Student: The target is 2-amino-4-hydroxy-6-hydroxymethyldihydropteridine diphosphokinase from Spongiibacter: MIRSYIGLGSNQASPLAQIYGALNALKRLPGSRFIGSSRLYGSRAIGPGQQPDYINAAAAIDTALSADELLTALQRIELQHGRQRDVRWGARTLDLDILLFGDQRIDSDSLQIPHPRMAQRPFVLAPLADLSPALATANSALPTPLAELIGTEELWLINADELSNYAE

The starting nanobody is: QVQLVESGGGLVRTGGSLRLSCAASGSTYGIYLAKWYRQAPGLQREWIATITAWGRTKYASSVEGRFTGSRENEETVYLYLNNLEPEDTAVYYCEVAAGRRGTDYWGQGTQVTVSS

A model of the two together, with the target as the first chain:
Amino acid sequence: MIRSYIGLGSNQASPLAQIYGALNALKRLPGSRFIGSSRLYGSRAIGPGQQPDYINAAAAIDTALSADELLTALQRIELQHGRQRDVRWGARTLDLDILLFGDQRIDSDSLQIPHPRMAQRPFVLAPLADLSPALATANSALPTPLAELIGTEELWLINADELSNYAE
Amino acid sequence: QVQLVESGGGLVRTGGSLRLSCAASGSTYGIYLAKWYRQAPGLQREWIATITAWGRTKYASSVEGRFTGSRENEETVYLYLNNLEPEDTAVYYCEVAAGRRGTDYWGQGTQVTVSS
């Protein structure tokens, strides 16, 4: 089996429920073993207009799936968790990304590993650091040390009291 | 679709300054991340600066202290080029991630020529 790290993100359609639903789906993934998940992080959306805050997490699995098979499986989970047909421009309620797949480097039309946009995204790197500080450091190109960003409007931990509020 | 327009290049004497602009239009998400590159004739494209949505910056050692990146608004970033030298002559490109998960977009480039 190969160790893989999966990034999870949502800002729509009950983002907490989307993240936990995805984690449960990863626990049931055929040919794989769920190793663990990160804490949950909030981050402010950027761009014109008001958008809901994001919730991000990461998961570690050991898998016998190939990288392409894993990508296909993750895409199925995304579809099951609310790729809404009523959103014409492909807005997503749940994003699942392969961040790393062992120590492999893959650069194909359909898949790039390490994930090409991870190095500059604190909301990806912080959850990854919960699972492996060494991998987060090795894959970071942030202008500001990650530790200085946590606790700002750019990136914050979602604490246990806030999680219980979403259970209702 | 997102369209990027770089501007602000031109001919300048050694020791001079320029302000490059990278403007994104057509994005509902704005610029999440902007990276500046340059390419001199016959050389590979070189990364020189990164500017984040929150205005954080990082520079290549070749330009640190002389070049400054900044953010005008959600759709426009600048790169200030100071104390220019002939080896800074290149086409300067902006690469932009529009939104948190958007694909990267490239502009057409803007020429900077530094004369002695």
């Amino acid at each position: 089996m190969i160790r893989s790290y999966i990034g999870l993100g949502s800002n729509q359609a009950s983002p907490l429920a989307q993240i936990y639903g995805a984690l449960n789906a990863l626990k049931r993934l055929p040919g794989s073993r769920f190793i663990g998940s990160s804490r949950l992080y909030g981050s402010r959306a950027i761009g014109p207009g008001q958008q809901p805050d994001y919730i991000n997490a990461a998961a570690a699995i050991d898998t016998a799936l190939s990288a392409d098979e894993l990508l296909t499986a993750l895409q199925r989970i995304e579809l099951q968790h609310g790729r809404q047909r009523d959103v014409r421009w492909g807005a997503r309620t749940l994003d699942l990304d392969i961040l790393l797949f062992g120590d492999q480097r893959i650069d194909s039309d359909s898949l790039q590993i390490p994930h090409p946009r991870m190095a500059q995204r604190p909301f990806v790197l912080a959850p990854l650091a919960d699972l492996s500080p060494a991998l987060a450091t090795a894959n970071s190109a942030l202008p500001t040390p990650l530790a200085e960003l946590i606790g700002t409007e750019e990136l914050w931990l979602i604490n246990a009291d806030e999680l219980s509020n979403y259970a209702e | 679709q997102v369209q990027l327009v770089e501007s602000g290049g031109g001919l300048v004497r050694t020791g001079g300054s320029l302000r490059l602009s990278c403007a994104a239009s057509g994005s509902t998400y704005g610029i999440y991340l902007a990276k500046w590159y340059r390419q001199a004739p016959g050389l590979q494209r070189e990364w020189i600066a990164t500017i984040t949505a929150w205005g954080r910056t990082k520079y290549a050692s070749s330009v640190e202290g002389r070049f400054t990146g900044s953010r005008e608004n959600e759709e426009t970033v600048y790169l200030y080029l100071n104390n220019l030298e002939p080896e800074d002559t290149a086409v300067y490109y902006c690469e932009v991630a529009a939104g948190r998960r958007g694909t990267d977009y490239w502009g057409q480039g803007t020429q900077v020529t530094v004369s002695s």

Tutor: Every structure and binding outcome here is predicted rather than measured.

Student: Numbering sequentially along each chain, does p.Ser27Gly + p.Arg56Ile in the nanobody leave binding intact?

Tutor: No, it impairs predicted binding. CDR1 loses a hydroxyl and CDR2 a positive charge, but neither design docks convincingly, so contacts cannot explain the drop. The start remains the parent, our best design so far.

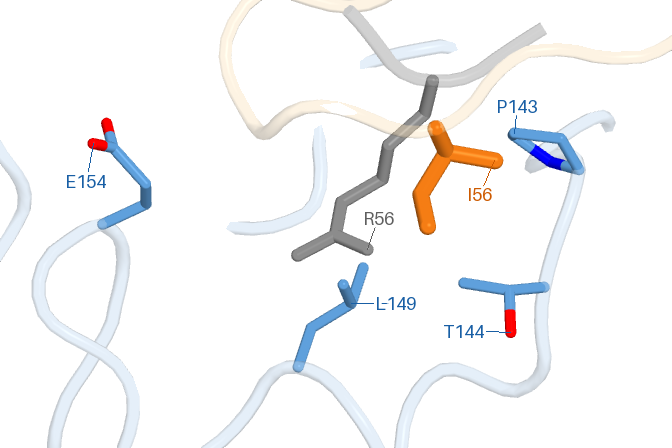
Binder p.Arg56Ile is shown with the old side chain gray, the new one orange, and target Pro143, Thr144, Leu149 and Glu154 blue. In every panel, a dashed line is a polar contact in that particular model; the text counts only contacts that most of the models share.

Student: What happens to binding in the p.Thr28Ser + p.Thr50Ser variant?

Tutor: It likely goes down, so the parent stays. CDR1 and CDR2 each lose a methyl group, with no reliable pose to interpret.

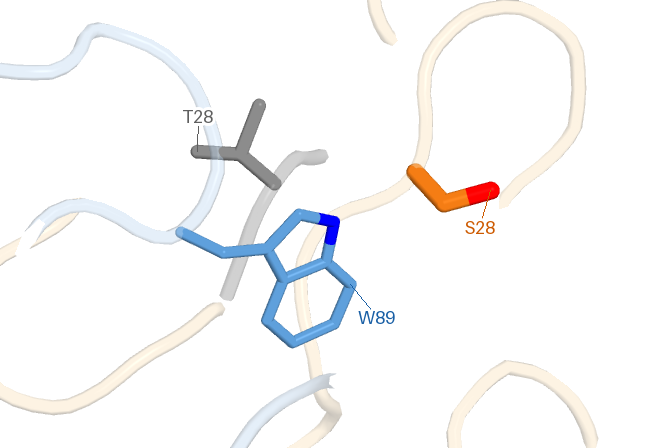
Binder p.Thr28Ser appears with target Trp89, the old binder overlaid on the new pose.

Student: Any binding penalty from p.Arg56Lys + p.Arg100Gly?

Tutor: Yes, a predicted penalty. Lysine keeps the charge in CDR2, while glycine removes a whole side chain from CDR3. The placement is still uncertain, and neither is kept.

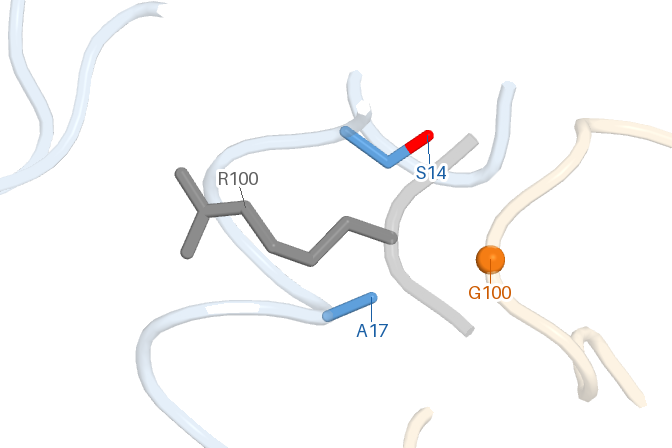
Binder p.Arg100Gly appears with target Ser14 and Ala17, the old binder overlaid on the new pose.

Student: Does p.Tyr29Phe + p.Arg100Trp leave binding intact?

Tutor: No, modelled binding weakens, and the parent stands. Both mutations make their loops more hydrophobic, but the nanobody still finds no definite position on the target.

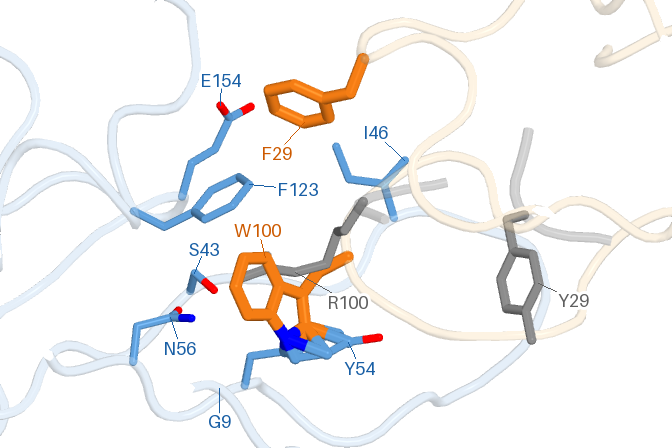
Binder p.Tyr29Phe + p.Arg100Trp is shown with target residues including Ile46, Tyr54 and Phe123.

Student: What happens to binding with p.Thr50Val + p.Ala53Tyr?

Tutor: It likely goes up, making this the new parent. A credible pose emerges, with CDR2's Val50 against target Pro143 and its Tyr53 against target Ile46. Replacing a hydroxyl with a methyl and adding an aromatic ring plausibly suit these nonpolar partners, though the trial cannot separate the two effects.

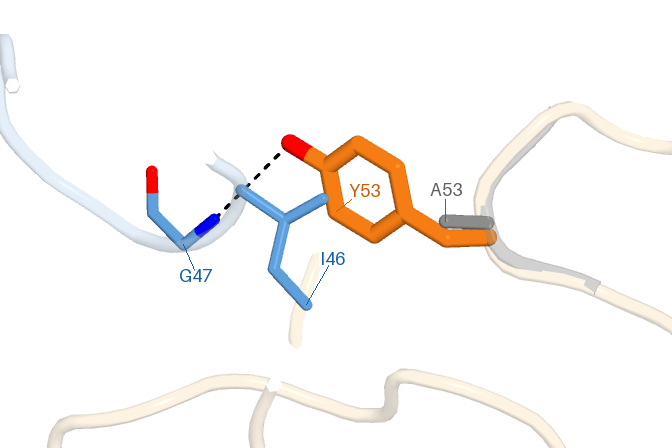
Binder p.Ala53Tyr is shown with target Ile46 and Gly47.

Student: Any penalty from p.Tyr29Asn + p.Ala97Ser?

Tutor: None; it's a predicted bonus, and both carry forward. In CDR1, Tyr29 only grazes target Ile46, Gly47 and Pro48, and Asn29 still grazes the first two. In CDR3, Ser97 turns alanine's faint contact with target Arg121 into a hydrogen bond. That may help, although both mutations arrive together.

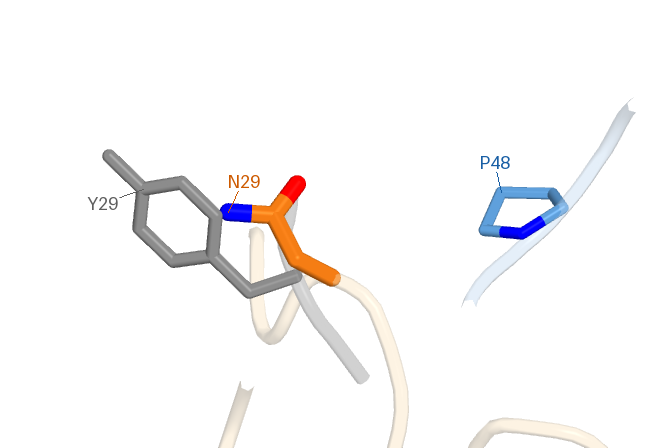
Binder p.Tyr29Asn is shown with target Pro48.

Student: Does binding survive p.Tyr32Leu + p.Tyr53Leu?

Tutor: No, it is predicted to suffer badly. The parent's Tyr32, in CDR1, rests on target Ile46, Arg121 and Phe123, while its Tyr53 meets target Ile46 and hydrogen-bonds to the Gly47 backbone. The leucines give no dependable pose, suggesting that hydrophobicity alone cannot replace both rings and their hydroxyls. The tyrosines stay.

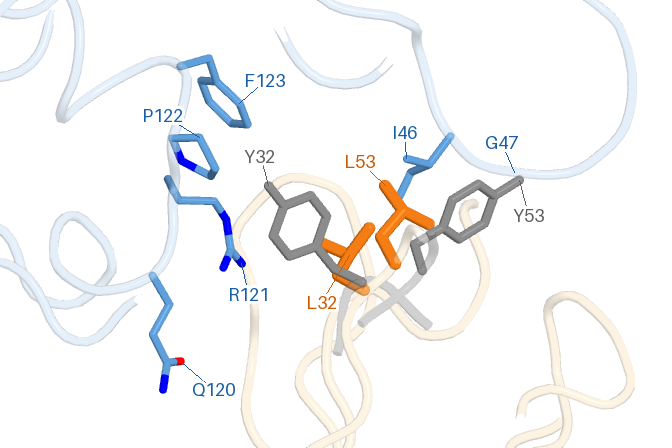
Binder p.Tyr32Leu + p.Tyr53Leu is overlaid on the parent's pose, with target residues including Ile46, Gly47, Arg121 and Phe123.

Student: How does binding respond to p.Asn29Asp + p.Gly102Ala?

Tutor: It likely falls sharply, so neither is kept. The parent's Asn29 makes little contact, but the backbone of its CDR3 Gly102 hydrogen-bonds to target Arg117. The variant has no clear placement; the added charge or the loss of glycine's backbone freedom could be responsible.

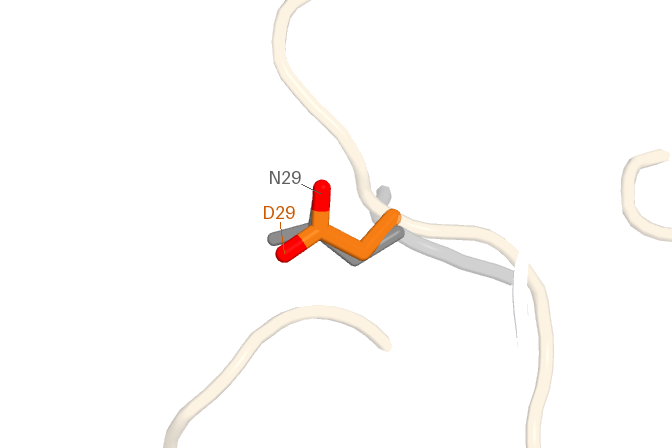
Binder p.Asn29Asp is overlaid on the parent's pose, with no target residue near enough to draw.

Student: Any binding cost to p.Tyr32Gly + p.Arg101Val?

Tutor: Yes, a large predicted cost, and the parent stays. Glycine removes the binder's Tyr32 ring, while valine cannot reproduce the salt bridges from CDR3's Arg101 to target Asp95 and Asp97. Either loss might explain why docking becomes unreliable.

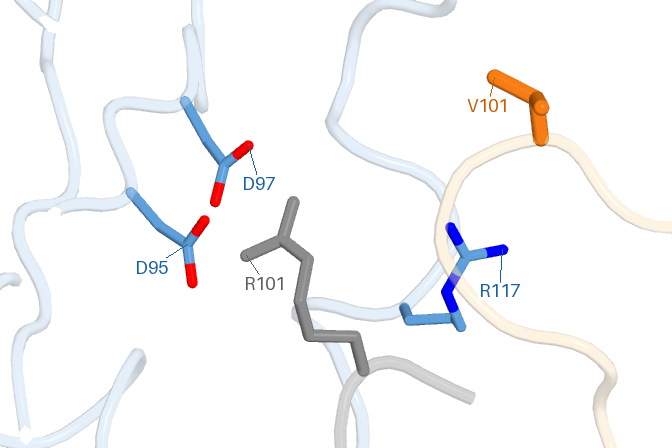
Binder p.Arg101Val is overlaid on the parent's pose, with target Asp95, Asp97 and Arg117.

Student: Does p.Tyr32Ser + p.Gly102Pro preserve binding?

Tutor: No, computed binding is far worse, and both are dropped. The nanobody shifts, with its Ser32 against target Pro143 and its Pro102 just brushing target Ala141. Serine lacks the ring, and proline restricts the backbone that bonds to target Arg117 in the parent, so either could disfavor the earlier arrangement.

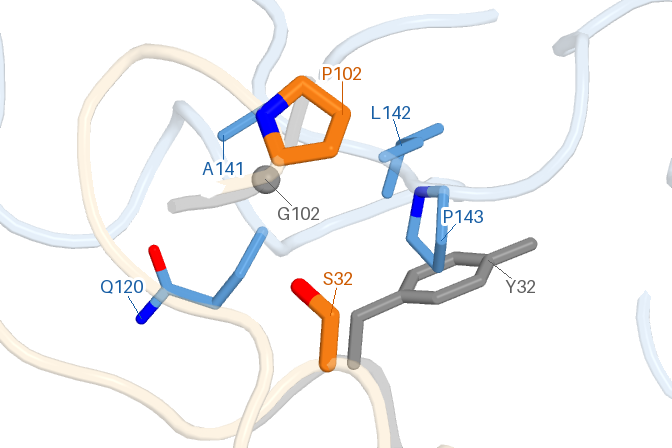
Binder p.Tyr32Ser + p.Gly102Pro appears with target Gln120 and Ala141 to Pro143, the old binder overlaid on the new pose.

Student: What happens with p.Leu33Pro + p.Ser97Phe?

Tutor: Binding likely goes down, leaving the parent in place. The pose changes, and CDR1's Pro33 has no consistent partner, whereas Leu33 leans on target Gln120. Binder Phe97 trades serine's bond to target Arg121 for a backbone bond to target Gln120 and packing along Ala141, Leu142 and Pro143. The new contacts apparently fail to compensate.

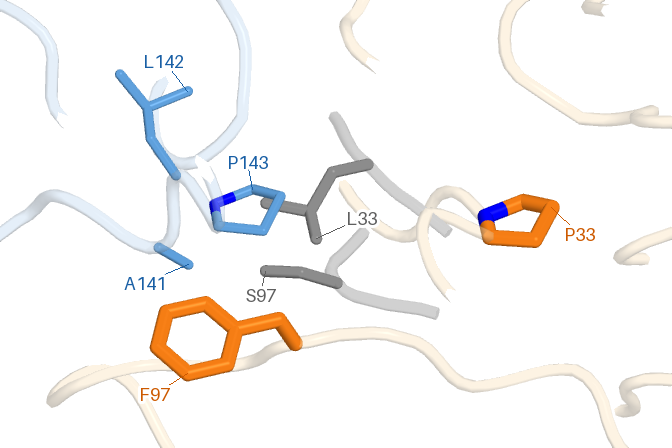
Binder p.Leu33Pro + p.Ser97Phe appears with target Ala141, Leu142 and Pro143, the old binder overlaid on the new pose.

Student: Any penalty from p.Thr52Trp + p.Lys58Arg?

Tutor: None; it's a large predicted bonus, giving a new parent. Both old CDR2 residues lie against target Pro143. The bulkier Trp52 reaches target Pro122, Leu142 and Leu149, a nonpolar patch that should suit its ring. Binder Arg58 hydrogen-bonds to the target's Pro143 backbone, touches Thr144 and forms a salt bridge with Glu148.

Elsewhere, binder Tyr32 gains target Pro122, and binder Lys35 bonds to target Gln120 and the Ala141 backbone. Binder Arg56 and Glu74 lose target Leu149 and Gly47, respectively. Neither mutation can take sole credit.

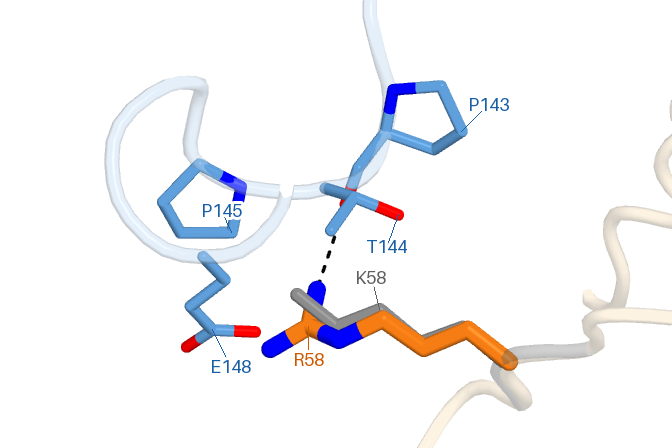
Binder p.Lys58Arg appears with target Pro143, Thr144, Pro145 and Glu148, the old binder overlaid on the new pose.

Student: Does p.Asn29Met + p.Arg100Tyr leave binding intact?

Tutor: No, it severely impairs predicted binding and is set aside. The parent's Asn29 now lies against target Trp89. Its Arg100 hydrogen-bonds to target Ser43, Asn56 and the Arg44 backbone, nestles against Ile46, Tyr54 and Phe123, and bonds through its own backbone to target Arg121. Tyrosine probably cannot match arginine's several hydrogen-bond donors, and no trustworthy pose remains.

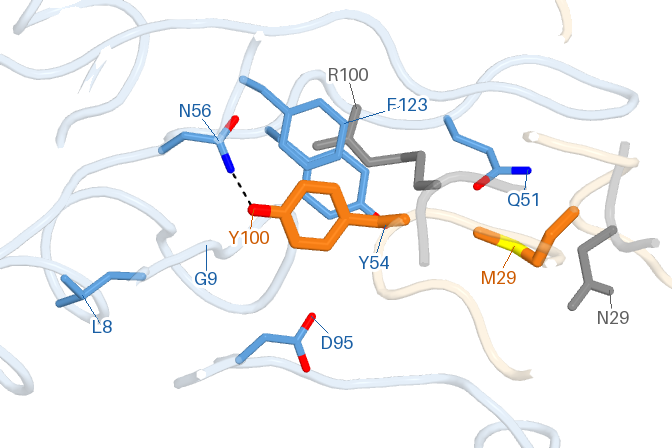
Binder p.Asn29Met + p.Arg100Tyr is shown with target residues including Tyr54, Asn56 and Phe123.

Student: What becomes of binding with p.Ser97Phe + p.Asp104Tyr?

Tutor: It likely drops steeply, so the parent holds. Binder Ser97 hydrogen-bonds to target Gln120 and Arg121, and CDR3's Asp104 also bonds to that glutamine. Two bulky rings may crowd this polar network, and the variant fails to dock clearly.

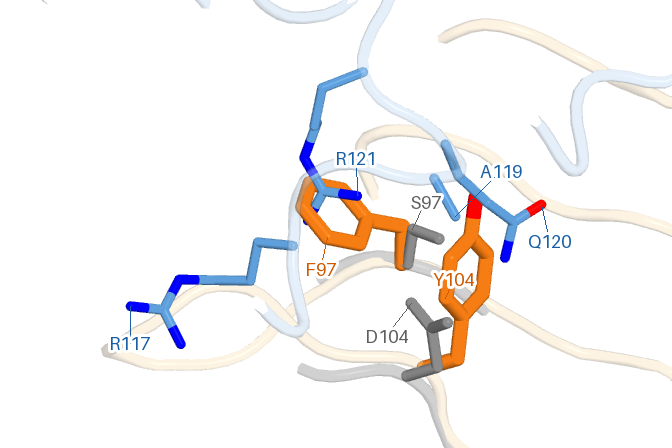
Binder p.Ser97Phe + p.Asp104Tyr is overlaid on the parent's pose, with target Arg117, Ala119, Gln120 and Arg121.

Student: Any penalty from p.Arg100Trp + p.Asp104Arg?

Tutor: Yes, a heavy predicted one, and neither is kept. Tryptophan is unlikely to reproduce binder Arg100's hydrogen bonds. Replacing binder Asp104, a partner of target Gln120, may also bring positive charge near target Arg121. Without a settled pose, both remain inferences.

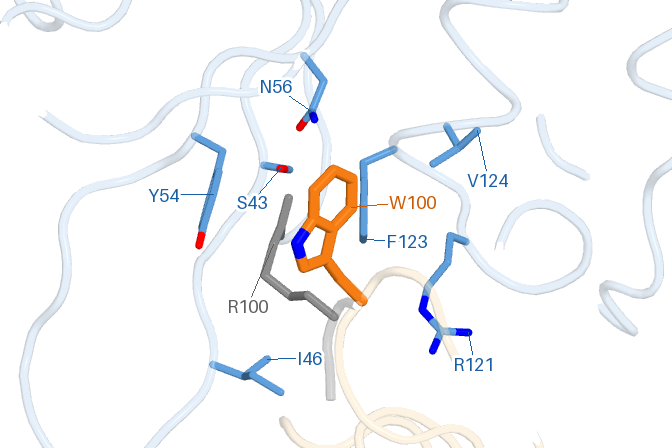
Binder p.Arg100Trp is overlaid on the parent's pose, with target residues including Ser43, Tyr54, Asn56 and Phe123.

Student: Does binding hold up under p.Tyr32Trp + p.Arg100His?

Tutor: No, it is expected to be far weaker, so the parent stays. Tryptophan may be too large for binder Tyr32's place against target Ile46 and Arg121 to Phe123, and histidine too short to reach target Ser43 and Asn56. The variant cannot be placed reliably.

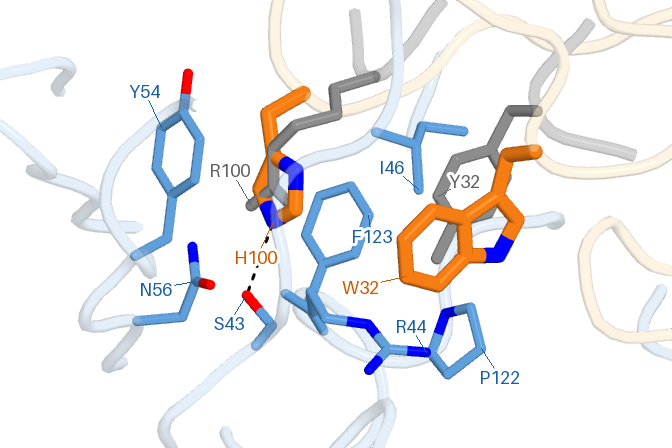
Binder p.Tyr32Trp + p.Arg100His is shown with target residues including Ser43, Ile46, Asn56, Pro122 and Phe123.

Student: What happens to binding with p.Arg58Lys + p.Thr103Arg?

Tutor: It likely goes up, and this becomes the parent. Restored binder Lys58 keeps the contact with target Thr144 and the Glu148 salt bridge but loses the Pro143 backbone bond. CDR3's Arg103, like threonine, only skims target Arg117, and binder Tyr32 loses target Ile46. These contacts don't explain the gain, though the result suggests that binder position 58 does not need arginine.

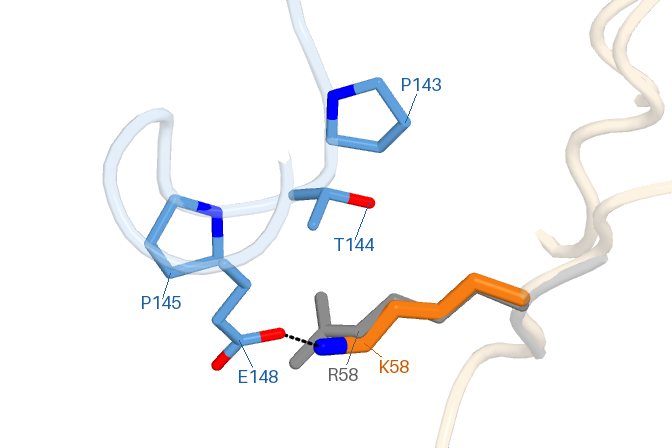
Binder p.Arg58Lys is shown with target Pro143, Thr144, Pro145 and Glu148.

Student: Any binding penalty from p.Tyr53Asn + p.Arg100Glu?

Tutor: Yes, a large predicted penalty. Asparagine removes the ring lying on target Ile46 and Gly47, while glutamate reverses the charge and cannot donate arginine's hydrogen bonds to target Ser43, Arg44 and Asn56. Either could account for the lack of a convincing pose.

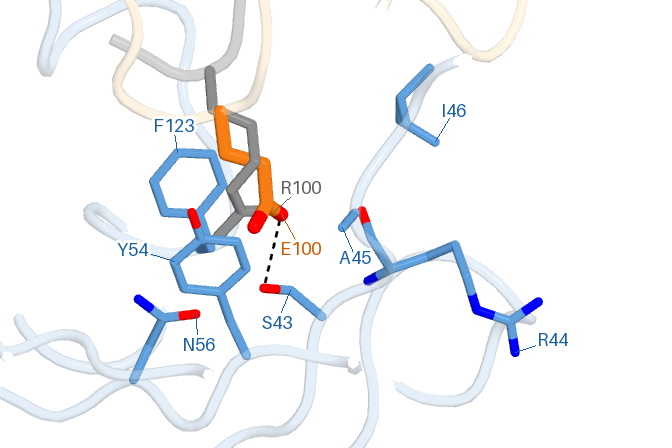
Binder p.Arg100Glu is shown with target residues including Ser43, Arg44, Tyr54 and Asn56.

Student: Which design is best overall?

Tutor: The current parent, p.Tyr29Asn + p.Thr50Val + p.Thr52Trp + p.Ala53Tyr + p.Ala97Ser + p.Thr103Arg, has a confidently modelled interface and far better predicted binding than the start. Its sequence is: QVQLVESGGGLVRTGGSLRLSCAASGSTNGIYLAKWYRQAPGLQREWIAVIWYWGRTKYASSVEGRFTGSRENEETVYLYLNNLEPEDTAVYYCEVSAGRRGRDYWGQGTQVTVSS

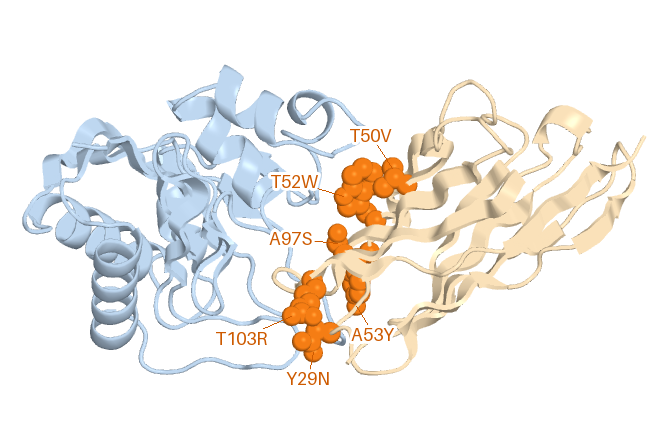
The whole final complex shows the target pale blue and the binder pale orange, with side chains that differ from the start as orange spheres.

Student: So what does this target want from a binder?

Tutor: The predictions favor nonpolar and aromatic side chains in CDR2: Val50 on target Pro143, Trp52 on target Leu149, and Tyr53 and Trp54 on target Ile46. Beside them, binder Arg56 and Lys58 offer positive charges to target Glu154 and Glu148. In CDR1, they favor Asn29 by target Val87 to Trp89, and Tyr32 against target Arg121 to Phe123.

In CDR3, they favor Arg100 reaching target Ser43 and Asn56, Arg101 pairing with target Asp95 and Asp97, a flexible Gly102, and small, polar Ser97 and Asp104 bonding to target Gln120 and Arg121.

They argue against replacing binder Tyr32, Tyr53 or Arg100, putting bulky residues at 97 or 104, or introducing proline at 33 or 102. Every trial changes two residues, so each preference for a single position remains an inference.